Designing a minibinder against a formylglycine-generating enzyme family protein

The target was a formylglycine-generating enzyme family protein from Gammaproteobacteria.

Target sequence: MQWVTRLRRTLPAGLAISAALACGCVGPAAPGAPGMLLVPGGEFTMGANDGLPYEGPAHTVALDDFLLDRHEVTNAQYAEFADATGHVTESERLGWSGVFDPRRGGWTRGDGADWRHPSGPGSSHRDMDDYPVVHVSWFDAAAYCEWRGARLPTEAEFEYAARGGVADARYAWGDQLTPGGAHQANLWQGEFPVRDGGQDGFSGLAPVGTFPPNGFGFLDLTGNVWEWVQDWYAADYFLYSPRKNPKGPAGGTQKVHRGGSWLCSENYCRGYRLEARMMTPPDSGLNNLGFRCAADPRS

Starting binder sequence: MKRKLTKEEKEVINKALKWFDKDYDEEELEEFLELDSEDQEEFMGGAHNLKDVLTVFLYYLKKKENKSEETKKEIEIIKKVLKDI

All structures and binding outcomes described here were predicted by computation rather than measured.

1. K63E probably left the binder holding the target about as tightly, according to the prediction. Binder position 63, in helix 4, made no lasting contact with the target as either lysine or glutamate, which may be why reversing its charge mattered so little. The starting design remained the incumbent, the best design so far.

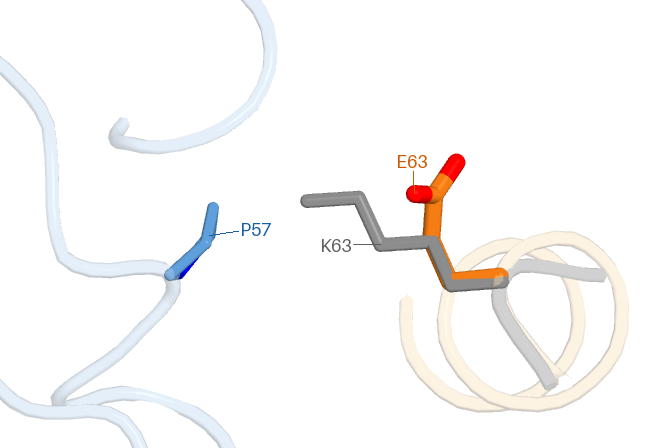
K63E near target P57, with the old side chain in gray, the new one in orange and the target residue in blue. Throughout, dashed lines are the polar contacts of just the one model drawn; the text counts only contacts that most of the models share.

2. The entry for F20L/A47V/H48L was a predicted regression from the incumbent. Binder F20, in helix 1, had rested against target P53 and Y54. In a binder loop, A47 had touched target Y233, Q254 and M279, while H48 had lain against Y54 and Y233 and hydrogen-bonded to the latter. The mutant could not be placed reliably on the target and was dropped. Trading flat rings for branched aliphatic groups may have spoiled the fit, but no single mutation could be blamed.

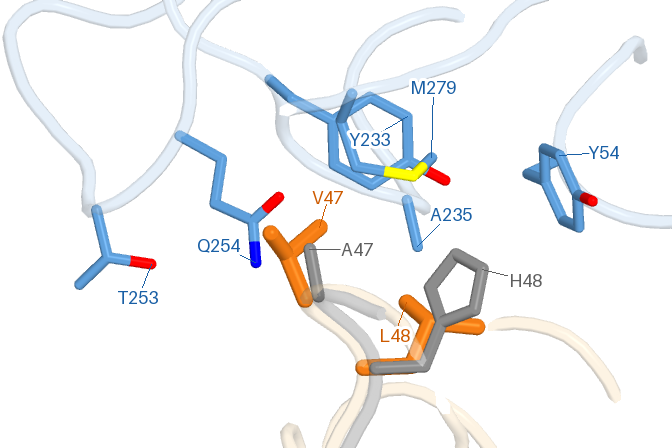
H48L and A47V overlaid on the incumbent's pose, with target Y54, Y233, Q254 and M279.

3. The computed binding call for K22P/A47Y/Y59H was a loss. Binder K22 sat in a loop without a stable target contact, A47 lay against target Y233, Q254 and M279, and Y59 in helix 4 met target L239. No dependable bound arrangement emerged for the mutant. Proline restricts the backbone, tyrosine needs much more room than alanine, and histidine offers a leucine less nonpolar surface than tyrosine does, so any of the mutations could have contributed.

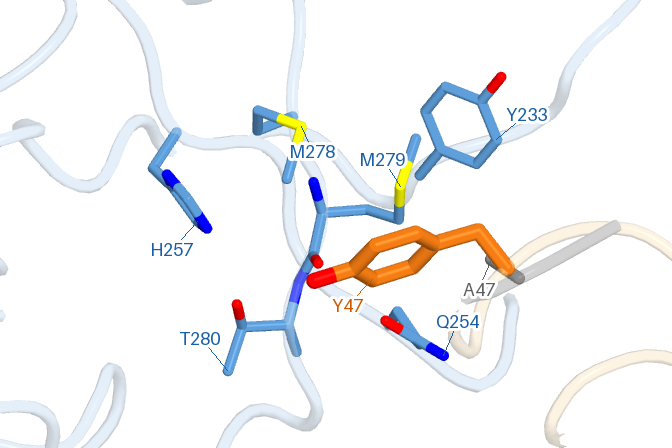
A47Y overlaid on the incumbent's pose, with target residues including Y233, Q254 and M279.

4. For the H48I mutant, predicted affinity fell relative to the incumbent. Isoleucine could reproduce neither histidine's flat surface against target Y54 and Y233 nor its hydrogen bond to Y233, and the binder's placement became uncertain. A substitution both removes one side chain and adds another, so the cost could also have come from forcing a bulky, β-branched residue into this loop.

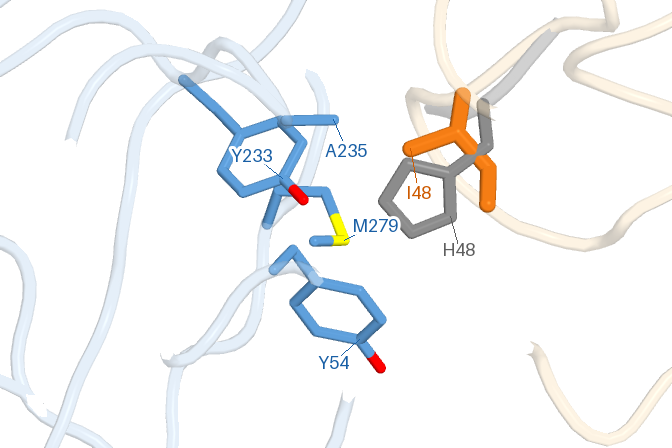
H48I overlaid on the incumbent's pose, with target Y54, Y233, A235 and M279.

5. A47F probably left the binder less tightly bound, as modelled. The alanine had fitted against target Y233, Q254 and M279, whereas the phenylalanine mutant had no well-defined position on the target. Aromatic rings often pair well with tyrosine and methionine, but they need space to do so, and this part of the loop seemed to offer too little.

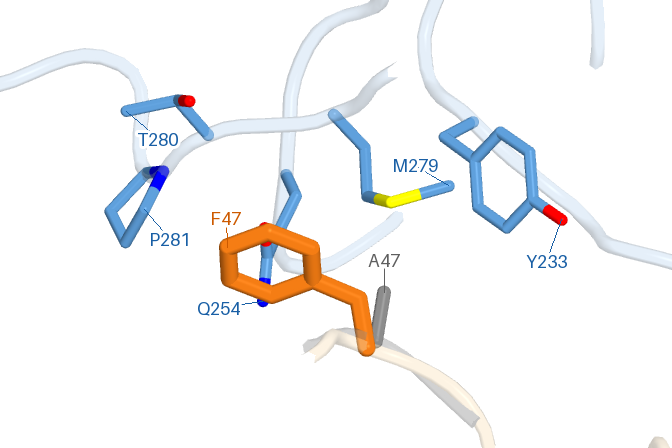
A47F overlaid on the incumbent's pose, with target Y233, Q254, M279, T280 and P281.

6. F20M went down as a predicted regression from the incumbent. The binder's phenylalanine had covered target P53 and Y54, and with methionine the complex could not be modelled with confidence. Both side chains are hydrophobic, so that property alone appeared insufficient. A rigid aromatic face probably matched the proline and tyrosine rings better than a flexible chain did.

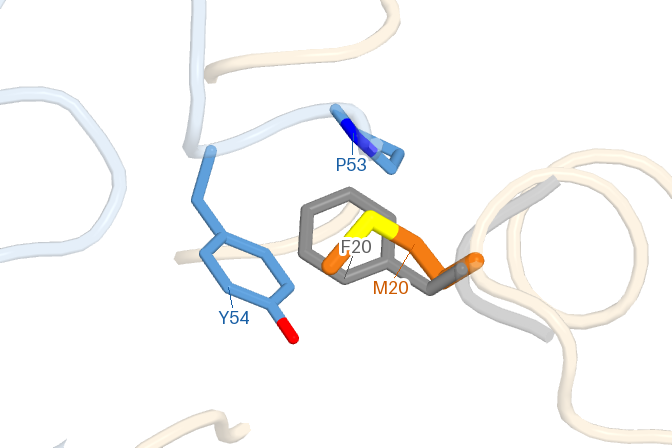
F20M overlaid on the incumbent's pose, with target P53 and Y54.

7. The binding call for V56A was a predicted loss. From helix 4, binder V56 had nestled against target P53, A235 and D236; the alanine mutant found no convincing placement. Alanine generally suits a helix better than valine, so the likelier cost was the loss of nonpolar bulk between the proteins. The starting design was still the incumbent.

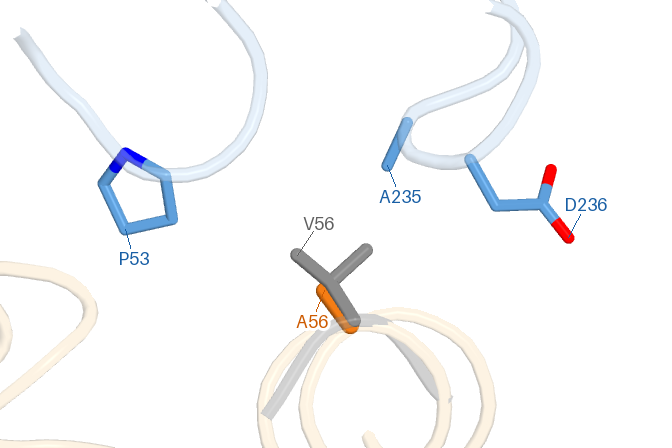
V56A overlaid on the incumbent's pose, with target P53, A235 and D236.

8. For the F20W/E41K/V56I mutant, predicted affinity rose sharply. Binder W20 kept the contacts with target P53 and Y54 using a broader ring system, and I56 reached Y54 as well as valine's partners P53, A235 and D236. In helix 3, E41 had only grazed target T253, and K41 made no lasting contact. Binder A47 lost its contact with target Y233. Fuller packing around P53 and Y54 was a plausible source of the gain, although the mutations were not tested separately. All three were carried forward in the new incumbent.

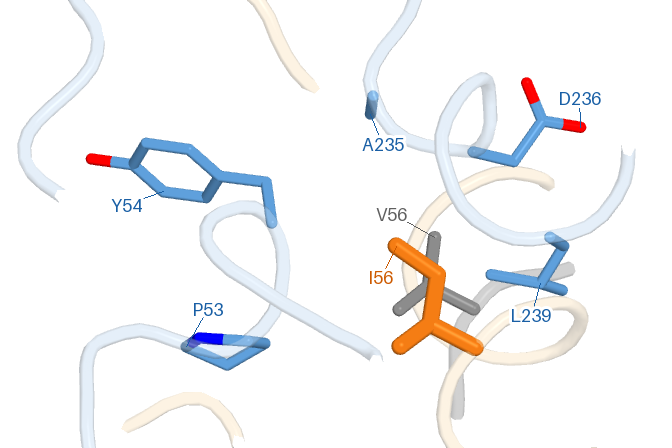
V56I with target P53, Y54, A235, D236 and L239.

9. A47Y/I56Y/Y59L was predicted to leave the binder holding the target far less tightly. In the incumbent, binder A47 touched target M279, I56 sat among P53, Y54, A235 and D236, and Y59 leaned on P57 and L239. The mutant gave no trustworthy complex. The new tyrosines may have crowded sites filled by smaller residues, while leucine may have lacked the reach of Y59, but these effects could not be separated.

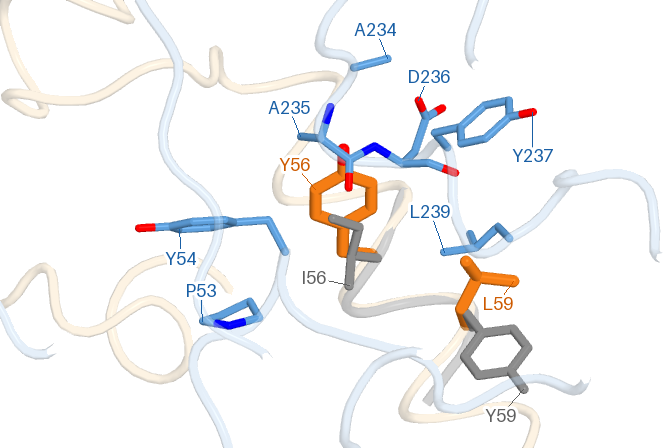
I56Y and Y59L overlaid on the incumbent's pose, with target P53, Y54, A235, D236 and L239.

10. The entry for T55R was essentially no change in predicted binding. Binder T55, in helix 4, had touched target D236, and arginine formed a salt bridge with it. However, binder D52 now also lay close to the like-charged D236. That repulsion, or the cost of desolvating and ordering a long charged side chain, may have offset the attraction. The incumbent kept T55.

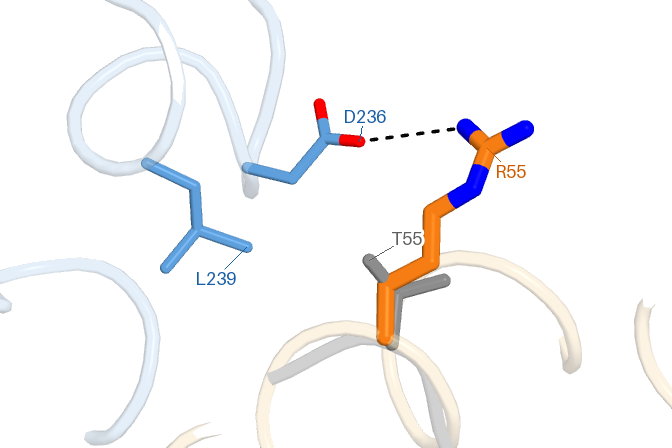
T55R with target D236 and L239.

11. The computed call for H48Y/Y59W/Y60K was a large loss of binding. Binder H48 had engaged target Y54 and Y233, and Y59 had met P57 and L239. Its helix 4 neighbour Y60 had hydrogen-bonded to target N49 and rested on P57. How the mutant would sit on the target was unresolved. Larger rings at 48 and 59 may have fitted poorly, and lysine could not supply the aromatic face of Y60, but each mutation's share was unknown.

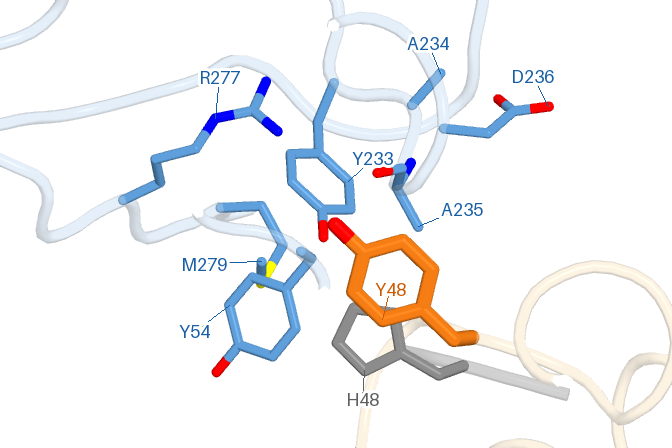
H48Y overlaid on the incumbent's pose, with target residues including Y54, Y233 and M279.

12. For the W20L mutant, expected affinity fell steeply. The binder's tryptophan had lain across target P53 and Y54, and with leucine there was no reliable bound structure. This echoed F20M: in both backgrounds, replacing the ring with a nonaromatic hydrophobic group was unfavorable, suggesting that this patch preferred a broad, flat partner.

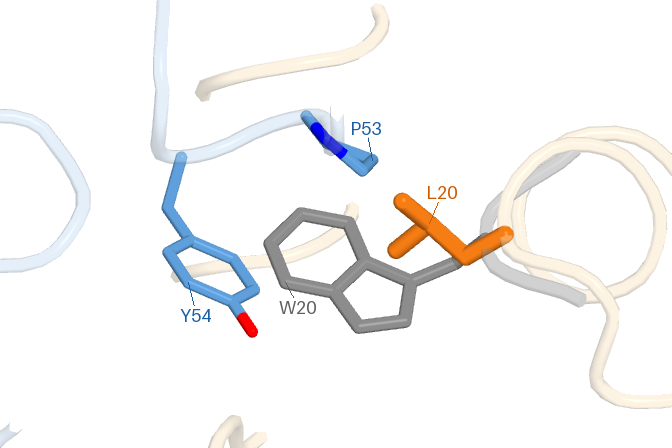
W20L overlaid on the incumbent's pose, with target P53 and Y54.

13. H48G probably left the binder gripping the target more tightly, by the prediction. Glycine gave up histidine's packing against target Y54 and Y233, and its hydrogen bond, and made no persistent contact itself. Instead, binder A47 came against Y54 and hydrogen-bonded to Y233 through its backbone. Elsewhere, binder T55 lost its packing with target D236, I56 lost Y54, and D52 came near the like-charged D236. Glycine's small size and backbone freedom may have let the loop settle in a way that isoleucine could not. H48G was carried forward in the new incumbent.

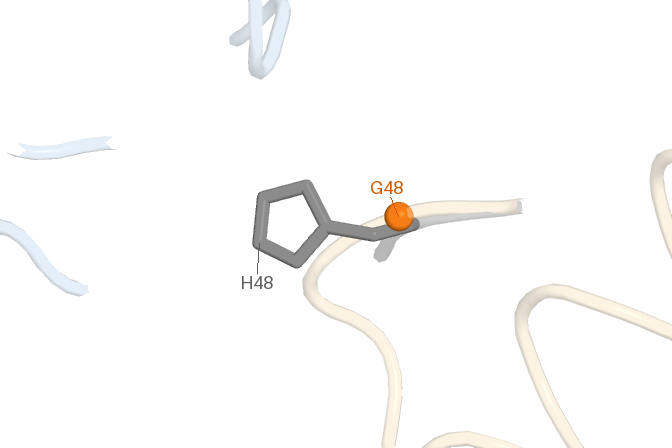
H48G with the previous binder overlaid on the new pose and no target residue near enough to be drawn.

14. The entry for I56N was a large predicted regression from the incumbent. Binder I56 had been seated against target A235 and D236, and the asparagine mutant could not be positioned with any certainty. Asparagine is polar, and burying its amide without suitable hydrogen-bond partners is costly. Together with V56A, this suggested that the site needed a nonpolar side chain of adequate size.

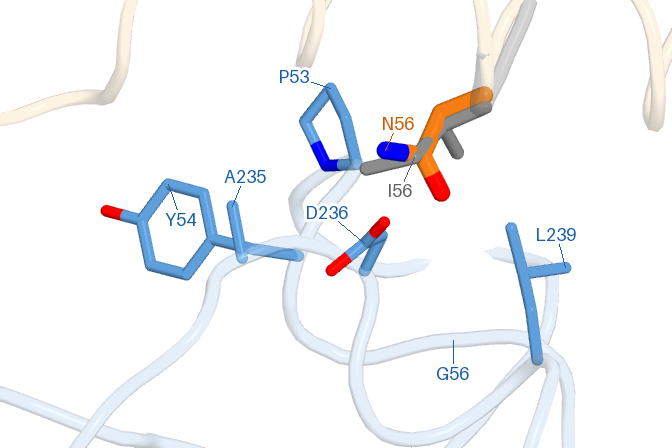
I56N overlaid on the incumbent's pose, with target residues including P53, Y54, A235 and D236.

15. The binding call for T55Y was a large predicted loss. In this incumbent, binder T55 only brushed target D236 and L239, and tyrosine established no stable contact. The contacts did not explain so large an effect. Arginine had been tolerated here in an earlier background, so size alone was also a doubtful explanation.

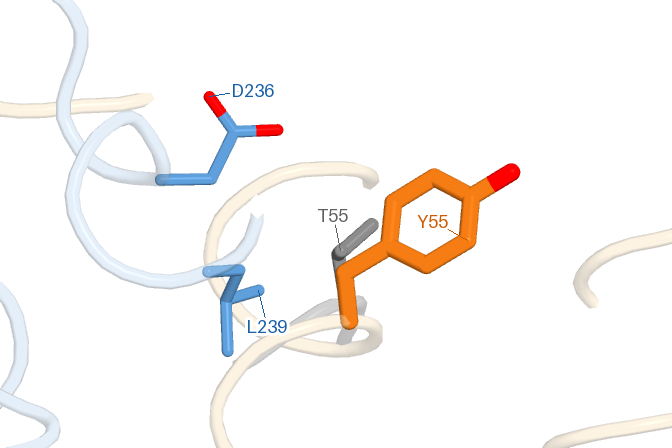
T55Y with target D236 and L239.

16. For the W19F/A47Y/I56V mutant, modelled affinity fell far below the incumbent's. Locally, little changed: binder F19 in helix 1 touched target P53 as W19 had, and Y47 kept alanine's contacts with Y54 and M279 and the backbone hydrogen bond to Y233. Binder V56 retained target D236 but exchanged A235 for P53. Elsewhere, binder W20 gained target A235 and G46 formed a backbone hydrogen bond to Q254, while Y60 lost both its hydrogen bond to N49 and its packing with P57. The binder may have shifted at the expense of Y60, though no one mutation could be held responsible. The mutant was set aside.

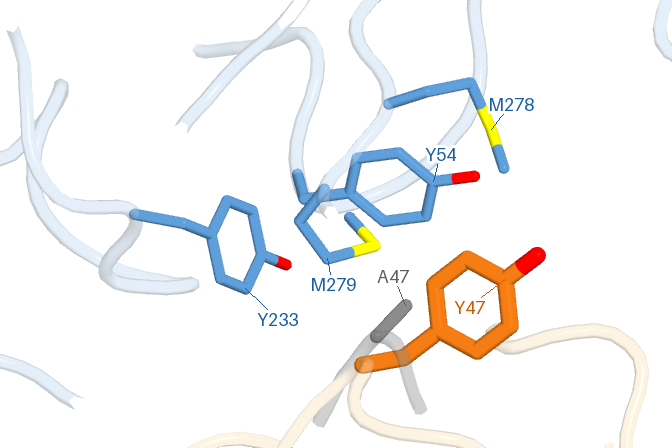
A47Y with target Y54, Y233, M278 and M279.

The best design overall was mutant 13, which carried F20W/E41K/H48G/V56I. It was predicted to bind far better than the starting design, and its interface was modelled with confidence.

Final binder sequence: MKRKLTKEEKEVINKALKWWDKDYDEEELEEFLELDSEDQKEFMGGAGNLKDVLTIFLYYLKKKENKSEETKKEIEIIKKVLKDI

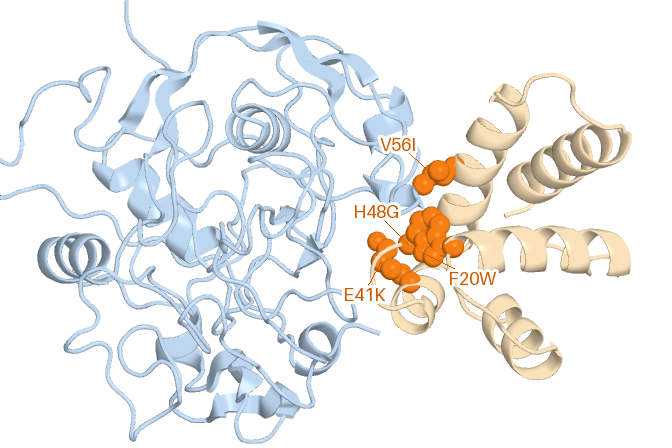
The final complex, with the target in pale blue, the binder in pale orange and the side chains that differ from the start as orange spheres.

The predictions favored a binder that covered target P53 and Y54 with aromatic surface from helix 1. Binder W19 lay on P53 and W20 on both, and leucine or methionine at 20 was unfavorable. In helix 4, they favored a medium-sized hydrophobic residue at 56 against target A235 and D236, with isoleucine in the best design and alanine and asparagine to be avoided. Binder Y59 extended the interface over target P57 and L239, and Y60 over P57 and N49, with a hydrogen bond to the latter. Both tyrosines seemed worth keeping, although they, like W19, were only changed alongside other residues.

In the binder loop, the predictions favored small residues: glycine at 48, and alanine at 47, which met target Y54 and M279 while its backbone bonded to Y233. Every mutant that enlarged 47 or put a bulky hydrophobic residue at 48 fared worse, as did the one with tyrosine at 55. Neither a charge reversal at 63 nor a salt bridge from 55 to target D236 brought a predicted benefit, so the better prospects lay in close nonpolar packing and a compact loop.